# Editing a minibinder against a Lachnospiraceae cold shock domain protein

The target is a cold shock domain-containing protein from Lachnospiraceae.

Target sequence: MQGTVKNFGKSYGFICGENDKEYFVHYSNLKAGYKRLHSGDYVEFTPEENDKGLIAVNVVPVLTLKMMKDKARKENLYLKPRKDMFGITVWLVVDQNDVIQAGEQEGMSLRELNEYFS

Starting binder: MIIEEIEEIMDYLIDLVMKSGSGEAFREFLSLAMEFYDNKDSGDEELFREILDKLKELRRRVKAQ

The two are predicted to dock like this:
Amino acid sequence: MQGTVKNFGKSYGFICGENDKEYFVHYSNLKAGYKRLHSGDYVEFTPEENDKGLIAVNVVPVLTLKMMKDKARKENLYLKPRKDMFGITVWLVVDQNDVIQAGEQEGMSLRELNEYFS
Amino acid sequence: MIIEEIEEIMDYLIDLVMKSGSGEAFREFLSLAMEFYDNKDSGDEELFREILDKLKELRRRVKAQ
């Protein structure tokens, strides 16, 4: 299952899954080499439902800000962070003169950026 | 600073709740955490006080085990 990281604190956070359900994620459930997530990260995870609730395991980032920054740089474009109405990080696409090219109204997710630069 | 106090208590509690093995304590923690983060930017001070009180009660119960 895929989803967007809503928030991640020191040790845990929540993922908004593609099914619109929220999944708890603890840092111990990230795949090896990852210690934390960031708001707006696009992740893949295995959903678990048990007597403790909805839990995300085997979590790995799929789309990251670094990937989108690298794509934007190739086109002389830059990403500016914003927060959406739920507090999730989204981005504006601007040019060298700080002129907004995309995302002016609501900002863009990493998925939308990936499509924009495709 | 009620938001900061809530965050501090939750950071303290998550490891204890997970170690306790209590599914009930874990579900209560998750419910409170989800409600808090869904409303963190709302400015609803009454809601935050209710969440904080419930977190303090959960802390007492988990520590008593």

All structures and binding outcomes here are computer predictions, not measurements.

## Design 1: F26Y and M34V

Is the binder worse after F26Y and M34V than the reference, the best design so far, which for now is the starting sequence?

Result: Yes, it is predicted to bind worse. Both edits fall in the binder's second helix, where Phe26 rests against the target's Phe24, Lys52 and Ile55, and Met34 against its Phe14. The edited binder cannot be placed reliably on the target. Tyrosine's added hydroxyl or valine's shorter reach could be responsible, and neither is kept.

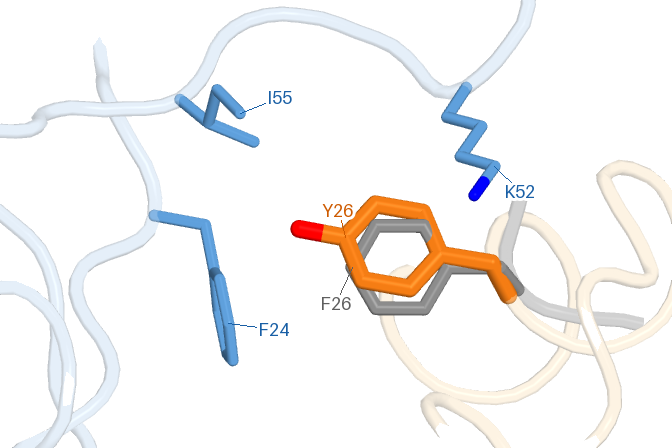
F26Y beside the target's Phe24, Lys52 and Ile55, with the old side chain gray, the new one orange and target residues blue. Throughout, dashed lines are the polar contacts of just the one model drawn; only those that persist from model to model count as bonds in the text.

## Design 2: Y37F

Does Y37F weaken the interaction?

Result: No, the predicted interaction is essentially unaffected. Late in the second helix, Tyr37 lies against the target's Asn7, Tyr12 and Phe14. Phenylalanine meets the same residues, so the hydroxyl seems dispensable. The reference stays as it is.

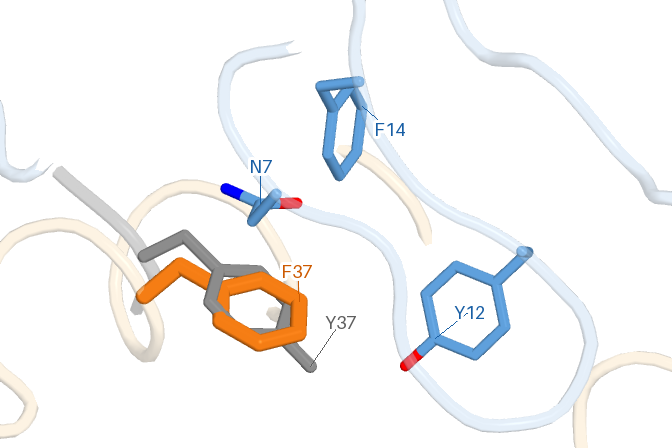
Y37F with the target's Asn7, Tyr12 and Phe14.

## Design 3: I14L and F26I

What are I14L and F26I likely to do to binding?

Result: Likely diminish it. In the reference, Ile14 on the first helix touches the target's Tyr12 and Phe24, and the binder's Phe26 shares that Phe24. The variant has no dependable bound structure. Losing the ring at position 26 is a plausible cause, though the edits cannot be separated. Both are dropped.

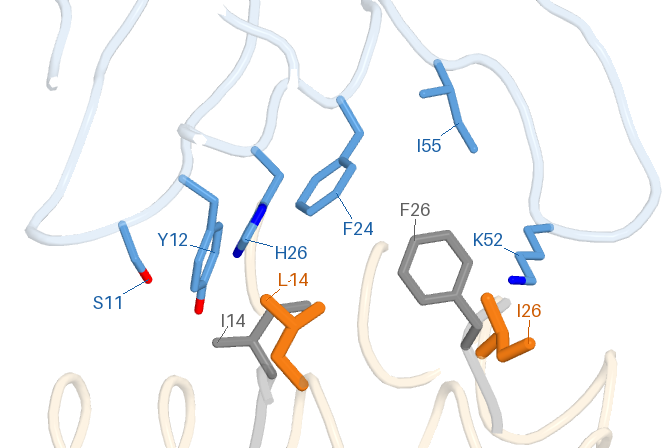
I14L and F26I near the target's Tyr12, Phe24, His26, Lys52 and Ile55.

## Design 4: M10L, F26K and D41N

Is the variant with M10L, F26K and D41N going to bind worse?

Result: Yes, it is expected to bind worse, and its placement is uncertain. Met10, in the first helix, only grazes the target's Tyr12, while the binder's Asp41 sits in a loop with no lasting contact. Suspicion therefore falls on F26K, which would put a positive charge beside the target's Lys52. The reference is unchanged.

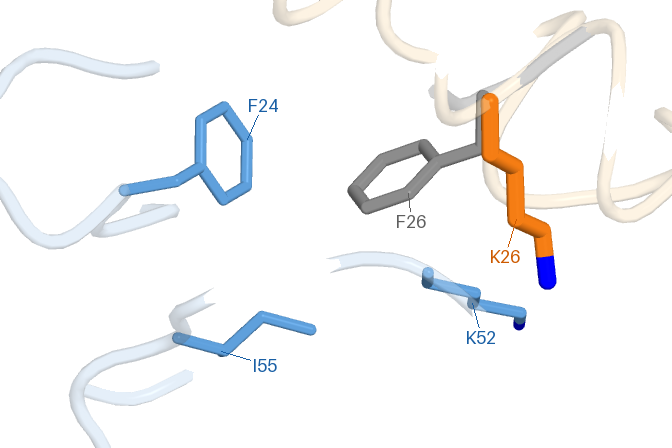
F26K laid onto the earlier design's pose, with the target's Phe24, Lys52 and Ile55.

## Design 5: F26L, A33E and D38E

Are F26L, A33E and D38E likely to strengthen binding?

Result: No, they are predicted to weaken it greatly. Besides removing the Phe26 ring, they put a larger, charged residue where Ala33 meets the target's Phe14. They also lengthen Asp38, which forms a salt bridge with the target's Lys6 but lies near its like-charged Glu22. No trustworthy pose emerges to show which matters most, and all are discarded.

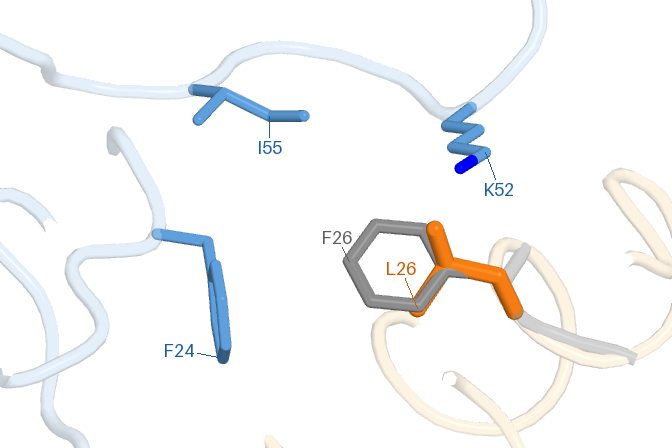
F26L laid onto the earlier design's pose, beside the target's Phe24, Lys52 and Ile55.

## Design 6: D11P, R27Q and D38V

With D11P, R27Q and D38V, would the complex be more or less stable?

Result: Less stable, by prediction, with no clear binding mode. Asp11 merely brushes the target's Lys10 and Tyr12, but proline could disturb the first helix. Arg27 leans on the target's Asp51 and Lys52 and hydrogen-bonds to the Asp51 backbone, which shorter glutamine may not reach. Valine cannot replace Asp38 in its salt bridge. The reference stands.

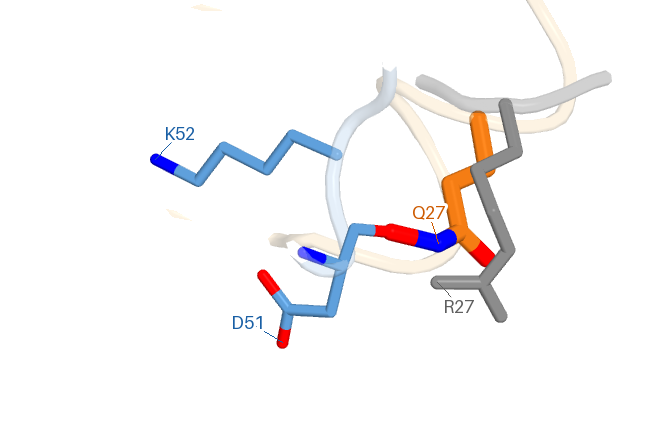
R27Q next to the target's Asp51 and Lys52.

## Design 7: D15Y, L30W and M34R

Do D15Y, L30W and M34R make a worse binder than the reference?

Result: Yes, modelled binding is worse. In the reference, Asp15 on the first helix skims the target's His26, while Leu30 and Met34 cover its Phe24 and Phe14 respectively. All the replacements are larger and might crowd this surface, but the pose is too uncertain to confirm that. None is kept.

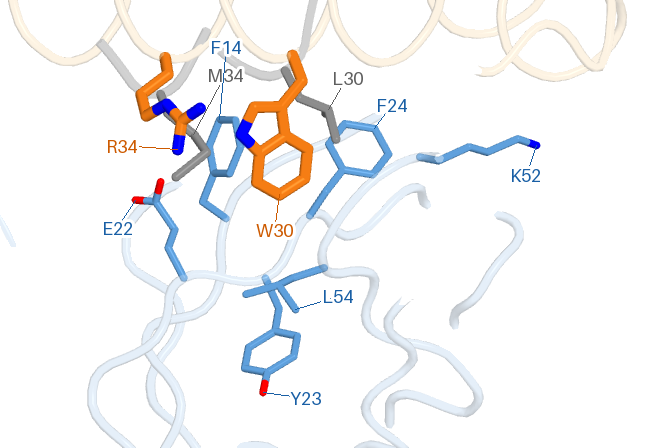
L30W and M34R near the target's Phe14, Glu22, Phe24 and Lys52.

## Design 8: D11K, R27I and L30M

Do D11K, R27I and L30M weaken the interaction?

Result: Yes, the computed interaction weakens, and the binder finds no convincing position. Lys11 would bring a positive charge near the target's Lys10, Ile27 lacks arginine's hydrogen-bonding side chain, and Met30 is more flexible than the leucine lying on the target's Phe24. Any of these could contribute. The reference is retained.

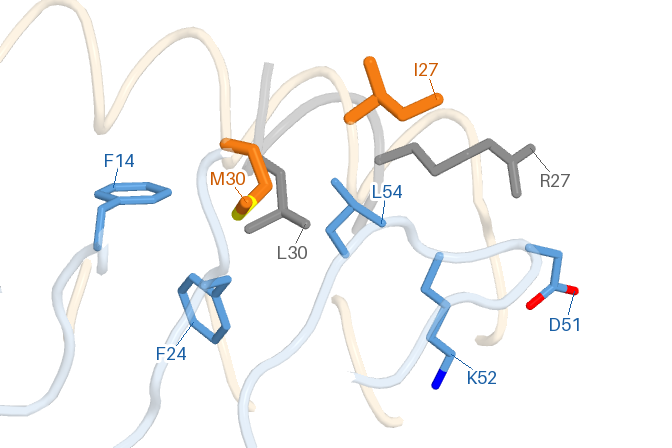
L30M and R27I with the target's Phe14, Phe24, Asp51 and Lys52.

## Design 9: D11W and I14Y

How are D11W and I14Y likely to affect binding?

Result: They are predicted to diminish it. Both put large rings on the first helix, where Asp11 makes glancing contact and Ile14 fits against the target's Tyr12 and Phe24. There may be too little room, though the variant yields no reliable complex to inspect. Both edits are left behind.

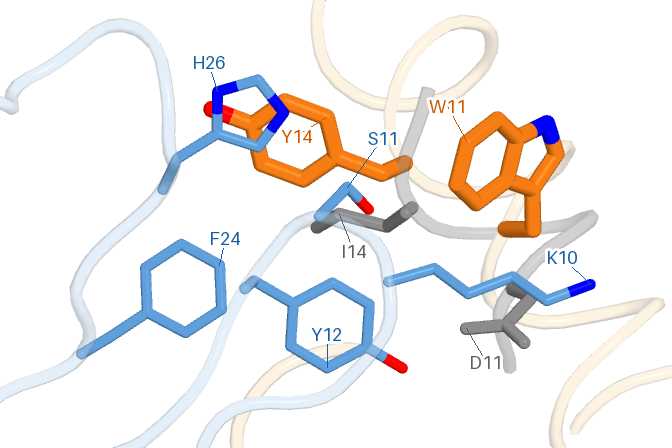
I14Y and D11W near the target's Lys10, Ser11, Tyr12, Phe24 and His26.

## Design 10: Y37A

Is the Y37A variant going to bind worse?

Result: No, it is expected to bind about equally. Of Tyr37's contacts with the target's Asn7, Tyr12 and Phe14, alanine keeps only a faint one with Asn7. Meanwhile the target's Tyr12 loses the binder's Ile14 and gains its Ala33. Despite its many contacts, the ring at position 37 apparently contributes little overall. The reference keeps Tyr37.

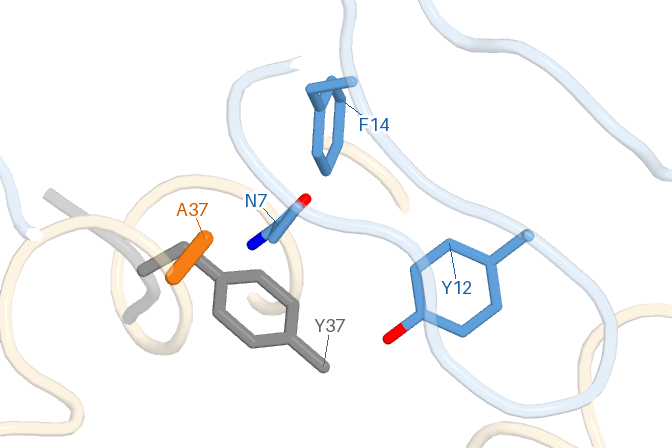
Y37A with the target's Asn7, Tyr12 and Phe14.

## Design 11: F26R and F29Y

Are F26R and F29Y likely to strengthen binding?

Result: No, they probably weaken it, and the modelled placement is doubtful. Arg26 would set a positive charge by the target's Lys52 in place of a nonpolar ring. One helical turn along, F29Y adds a hydroxyl to the ring that meets the target's Tyr12. Their effects cannot be told apart, and neither is adopted.

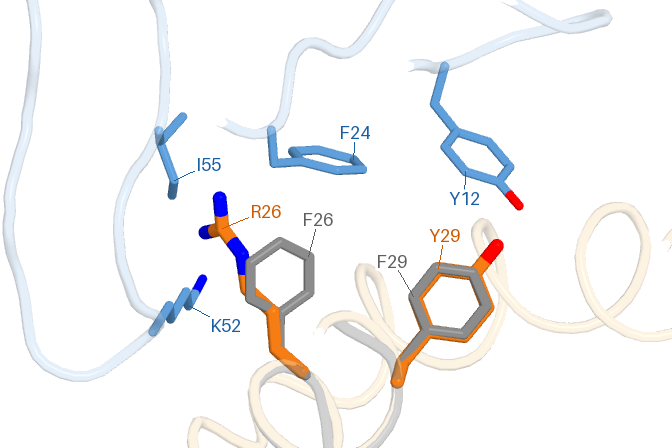
F26R and F29Y laid onto the earlier design's pose, with the target's Tyr12, Phe24, Lys52 and Ile55.

## Design 12: I9L and G23A

If I9L and G23A went into the binder, would the complex be more or less stable?

Result: Far more stable, according to the prediction. Position 9, in the first helix, has no persistent target contact with either side chain. Early in the second helix, Gly23 only grazes the target's Asp51 and Lys52, whereas Ala23 settles against Asp51.

Alanine also favors helices more than glycine does, so it may both fill a gap and steady the binder. Leu9 could help the fold too, and neither edit is tested alone. This design becomes the reference.

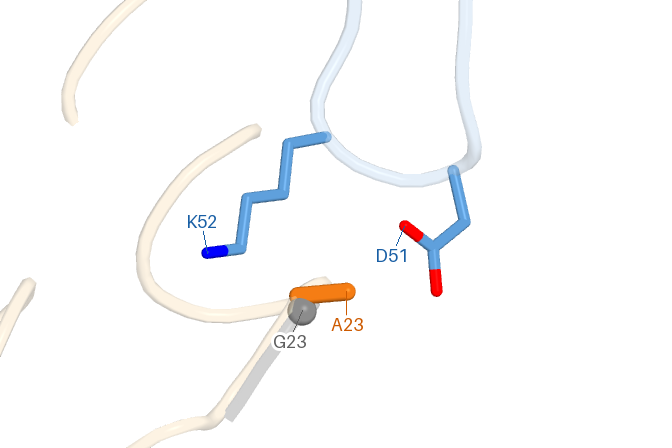
G23A beside the target's Asp51 and Lys52.

## Design 13: F26W and Y37K

Is the binder worse after F26W and Y37K than the new reference?

Result: Yes, it is predicted to bind worse. Trp26 keeps Phe26's contacts with the target's Phe24 and Lys52 and adds a hydrogen bond to the Lys52 backbone. Lys37 forms a salt bridge with the target's Glu22, but gives up Tyr12 and approaches the like-charged Lys6.

The binder's Ile14 and Asp15 gain contact with the target's His26. However, Ala23 parts from the target's Asp51, and Arg27 loses both its hydrogen bond there and its contact with Lys52. A loosened hold on that loop may outweigh the new bonds. Neither edit is kept.

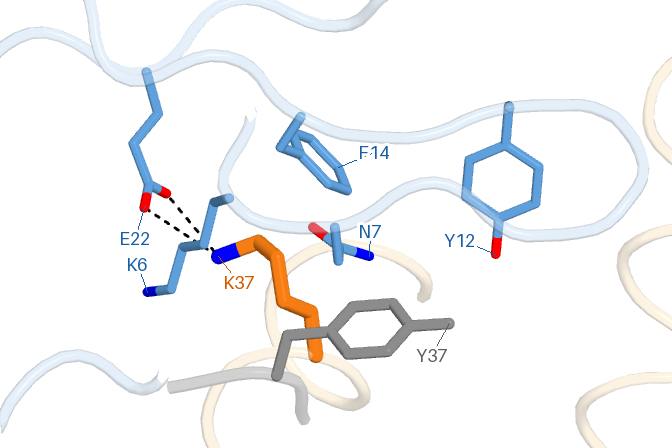
Y37K among the target's Lys6, Asn7, Tyr12, Phe14 and Glu22.

## Design 14: I14L, M34K and K54G

Do I14L, M34K and K54G weaken the interaction?

Result: No, the modelled interaction hardly changes. Leu14 meets the target's Tyr12 and Phe24 as isoleucine does. Lys34 keeps methionine's contact with the target's Phe14 and turns the one with Glu22 into a salt bridge. Position 54, in the binder's third helix, has no steady contact either way. The salt bridge brings no net gain in this combination, and the reference stays.

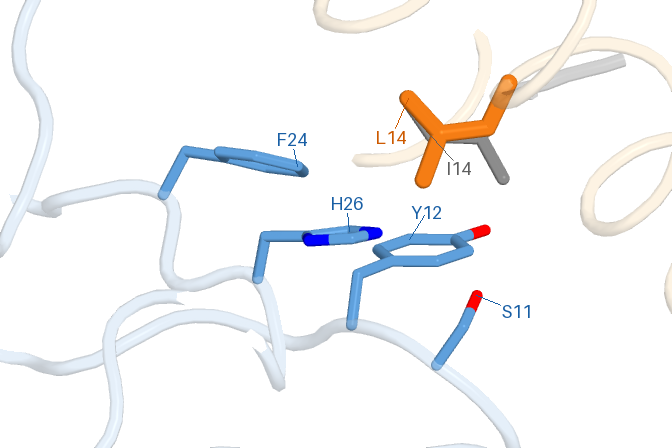
I14L with the target's Ser11, Tyr12, Phe24 and His26.

## Design 15: M10A

What is M10A likely to do to binding?

Result: Likely enhance it. Met10 only brushes the target's Tyr12, yet the smaller alanine sits snugly against it. The binder's Asp11 now touches the target's Ser11 and hydrogen-bonds to its backbone, and Ile14 reaches the target's His26. Removing bulk seems to let the first helix seat more closely. M10A joins the reference.

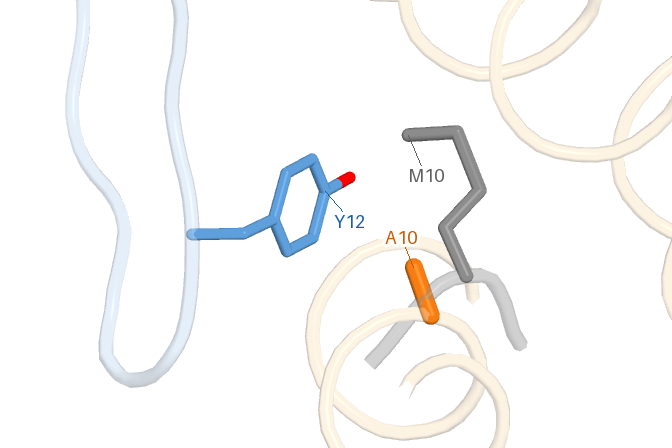
M10A beside the target's Tyr12.

## Design 16: D15E, L30I and M34N

Is the variant with D15E, L30I and M34N going to bind worse?

Result: No, predicted binding is about equal. Glu15 preserves the hydrogen bond that Asp15 makes to the target's His26 in this reference. Ile30 covers the target's Phe14 and Phe24 as leucine does, and Asn34 still meets Phe14. The binder's Asp11 trades its backbone bond and close fit at the target's Ser11 for another hydrogen bond to that residue. These edits are not carried forward.

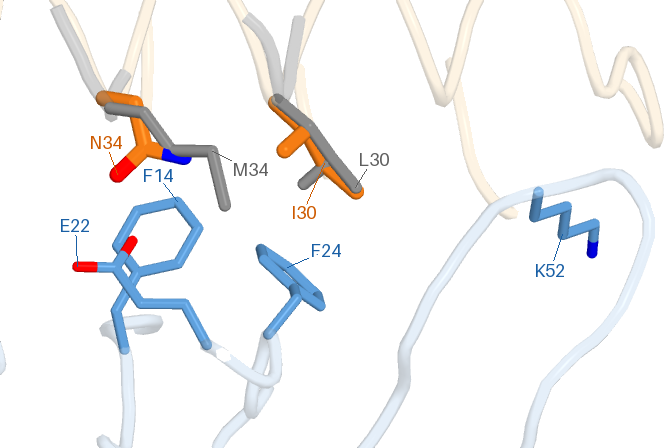
L30I and M34N near the target's Phe14, Glu22, Phe24 and Lys52.

## Design 17: I14L, L30I and F48H

Are I14L, L30I and F48H likely to strengthen binding?

Result: Yes, they are predicted to. Leu14 adds the target's Tyr12 to the Phe24 and His26 that Ile14 touches in the reference. Ile30 stays on the target's Phe14 and Phe24, and position 48, in the third helix, makes no regular contact before or after. The binder's Arg27 gains contact with the target's Asp51, Asp11 rearranges its bond to Ser11 as in Design 16, and Asp15 loses its bond to His26.

Fuller coverage of the aromatic surface may help, but I14L and L30I have each appeared in a neutral design, so the contacts do not settle the cause. All three edits enter the reference.

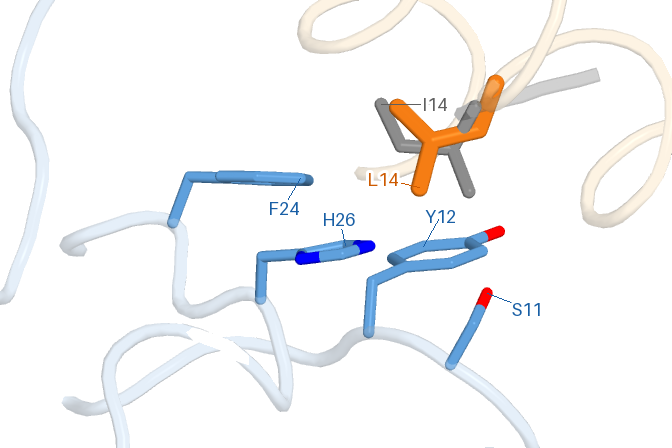
I14L beside the target's Ser11, Tyr12, Phe24 and His26.

## Design 18: Y37T and K56E

Would Y37T and K56E make the complex more or less stable?

Result: It is computed to be about equally stable. Thr37 gives up the target's Tyr12, keeps Asn7 and Phe14, reaches Lys6 and hydrogen-bonds to Asn7. The binder's Phe29 also gains the target's Phe24, while position 56, in the third helix, has no lasting contact. Position 37 again looks tolerant, and the reference is unchanged.

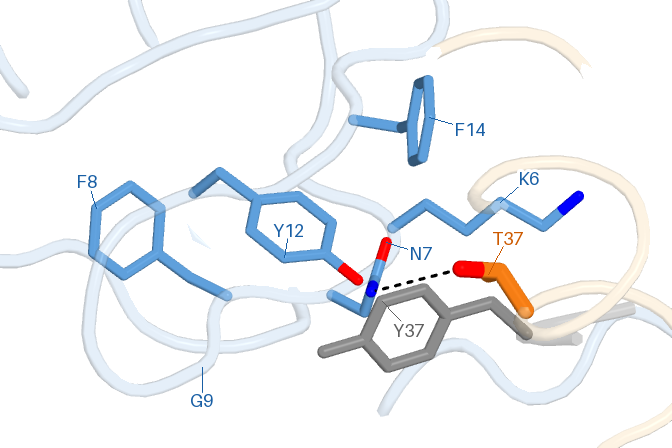
Y37T with the target's Lys6, Asn7, Tyr12 and Phe14.

## Design 19: A33R

Is the binder worse after A33R than the reference?

Result: Yes, it is predicted to bind far worse, with no credible bound arrangement. Ala33 tucks its methyl group against the target's Tyr12 and Phe14, where a long, charged side chain probably cannot fit. That would also be consistent with Design 5, which includes A33E. Alanine stays.

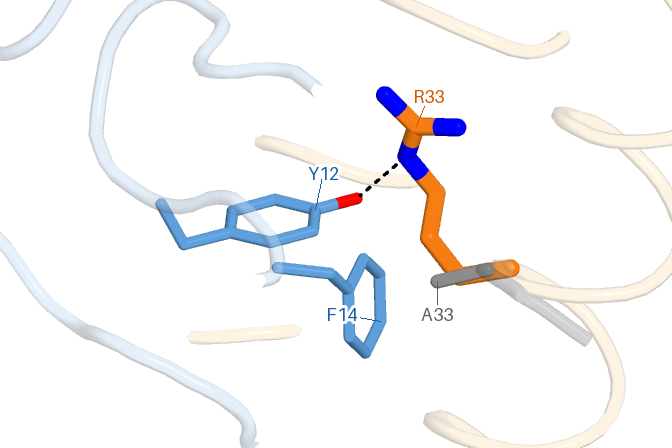
A33R against the target's Tyr12 and Phe14.

## What this target wants from a binder

The best is Design 17, which carries I9L, M10A, I14L, G23A, L30I and F48H. It has a confidently modelled interface and is predicted to bind far better than the start.

Final binder: MIIEEIEELADYLLDLVMKSGSAEAFREFISLAMEFYDNKDSGDEELHREILDKLKELRRRVKAQ

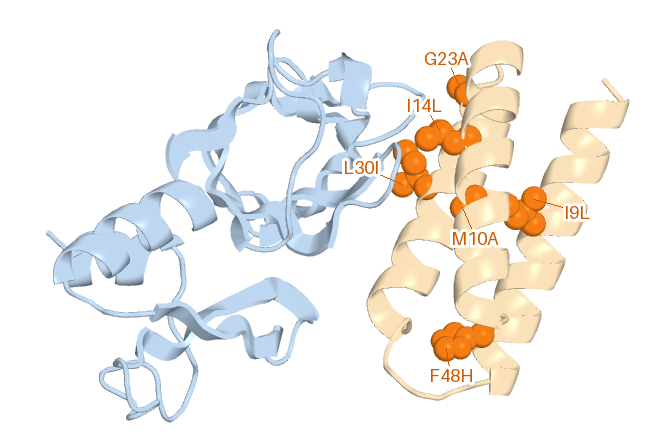
The final complex, with the target pale blue, the binder pale orange and side chains that differ from the start shown as orange spheres.

The predictions favor a closely fitted, mostly nonpolar face over the target's Tyr12, Phe14, Phe24 and His26. The binder supplies it with Leu14, Met18, Phe26, Phe29 and Ile30. Leucine and isoleucine both serve at positions 14 and 30. Phenylalanine is the safest choice at 26, since every design replacing it fares worse, although always alongside other edits.

Where the helices come close, the predictions favor alanine: at 10 against the target's Tyr12, at 33 against Tyr12 and Phe14, and, on less direct evidence, at 23 against Asp51.

Around the edge, the favored design keeps polar links from its Arg27 to the target's Asp51 backbone, from Asp11 to Ser11 and from Asp38 to Lys6, though none is tested alone. Positions 34 and 37 accept varied side chains, and new salt bridges or hydrogen bonds there bring no predicted net gain in the combinations tried.

Above all, the predictions argue against a long, charged residue at 33. More tentatively, they disfavor large rings at 11, 14 and 30, and changes that pull the second helix off the target's loop at Asp51 and Lys52.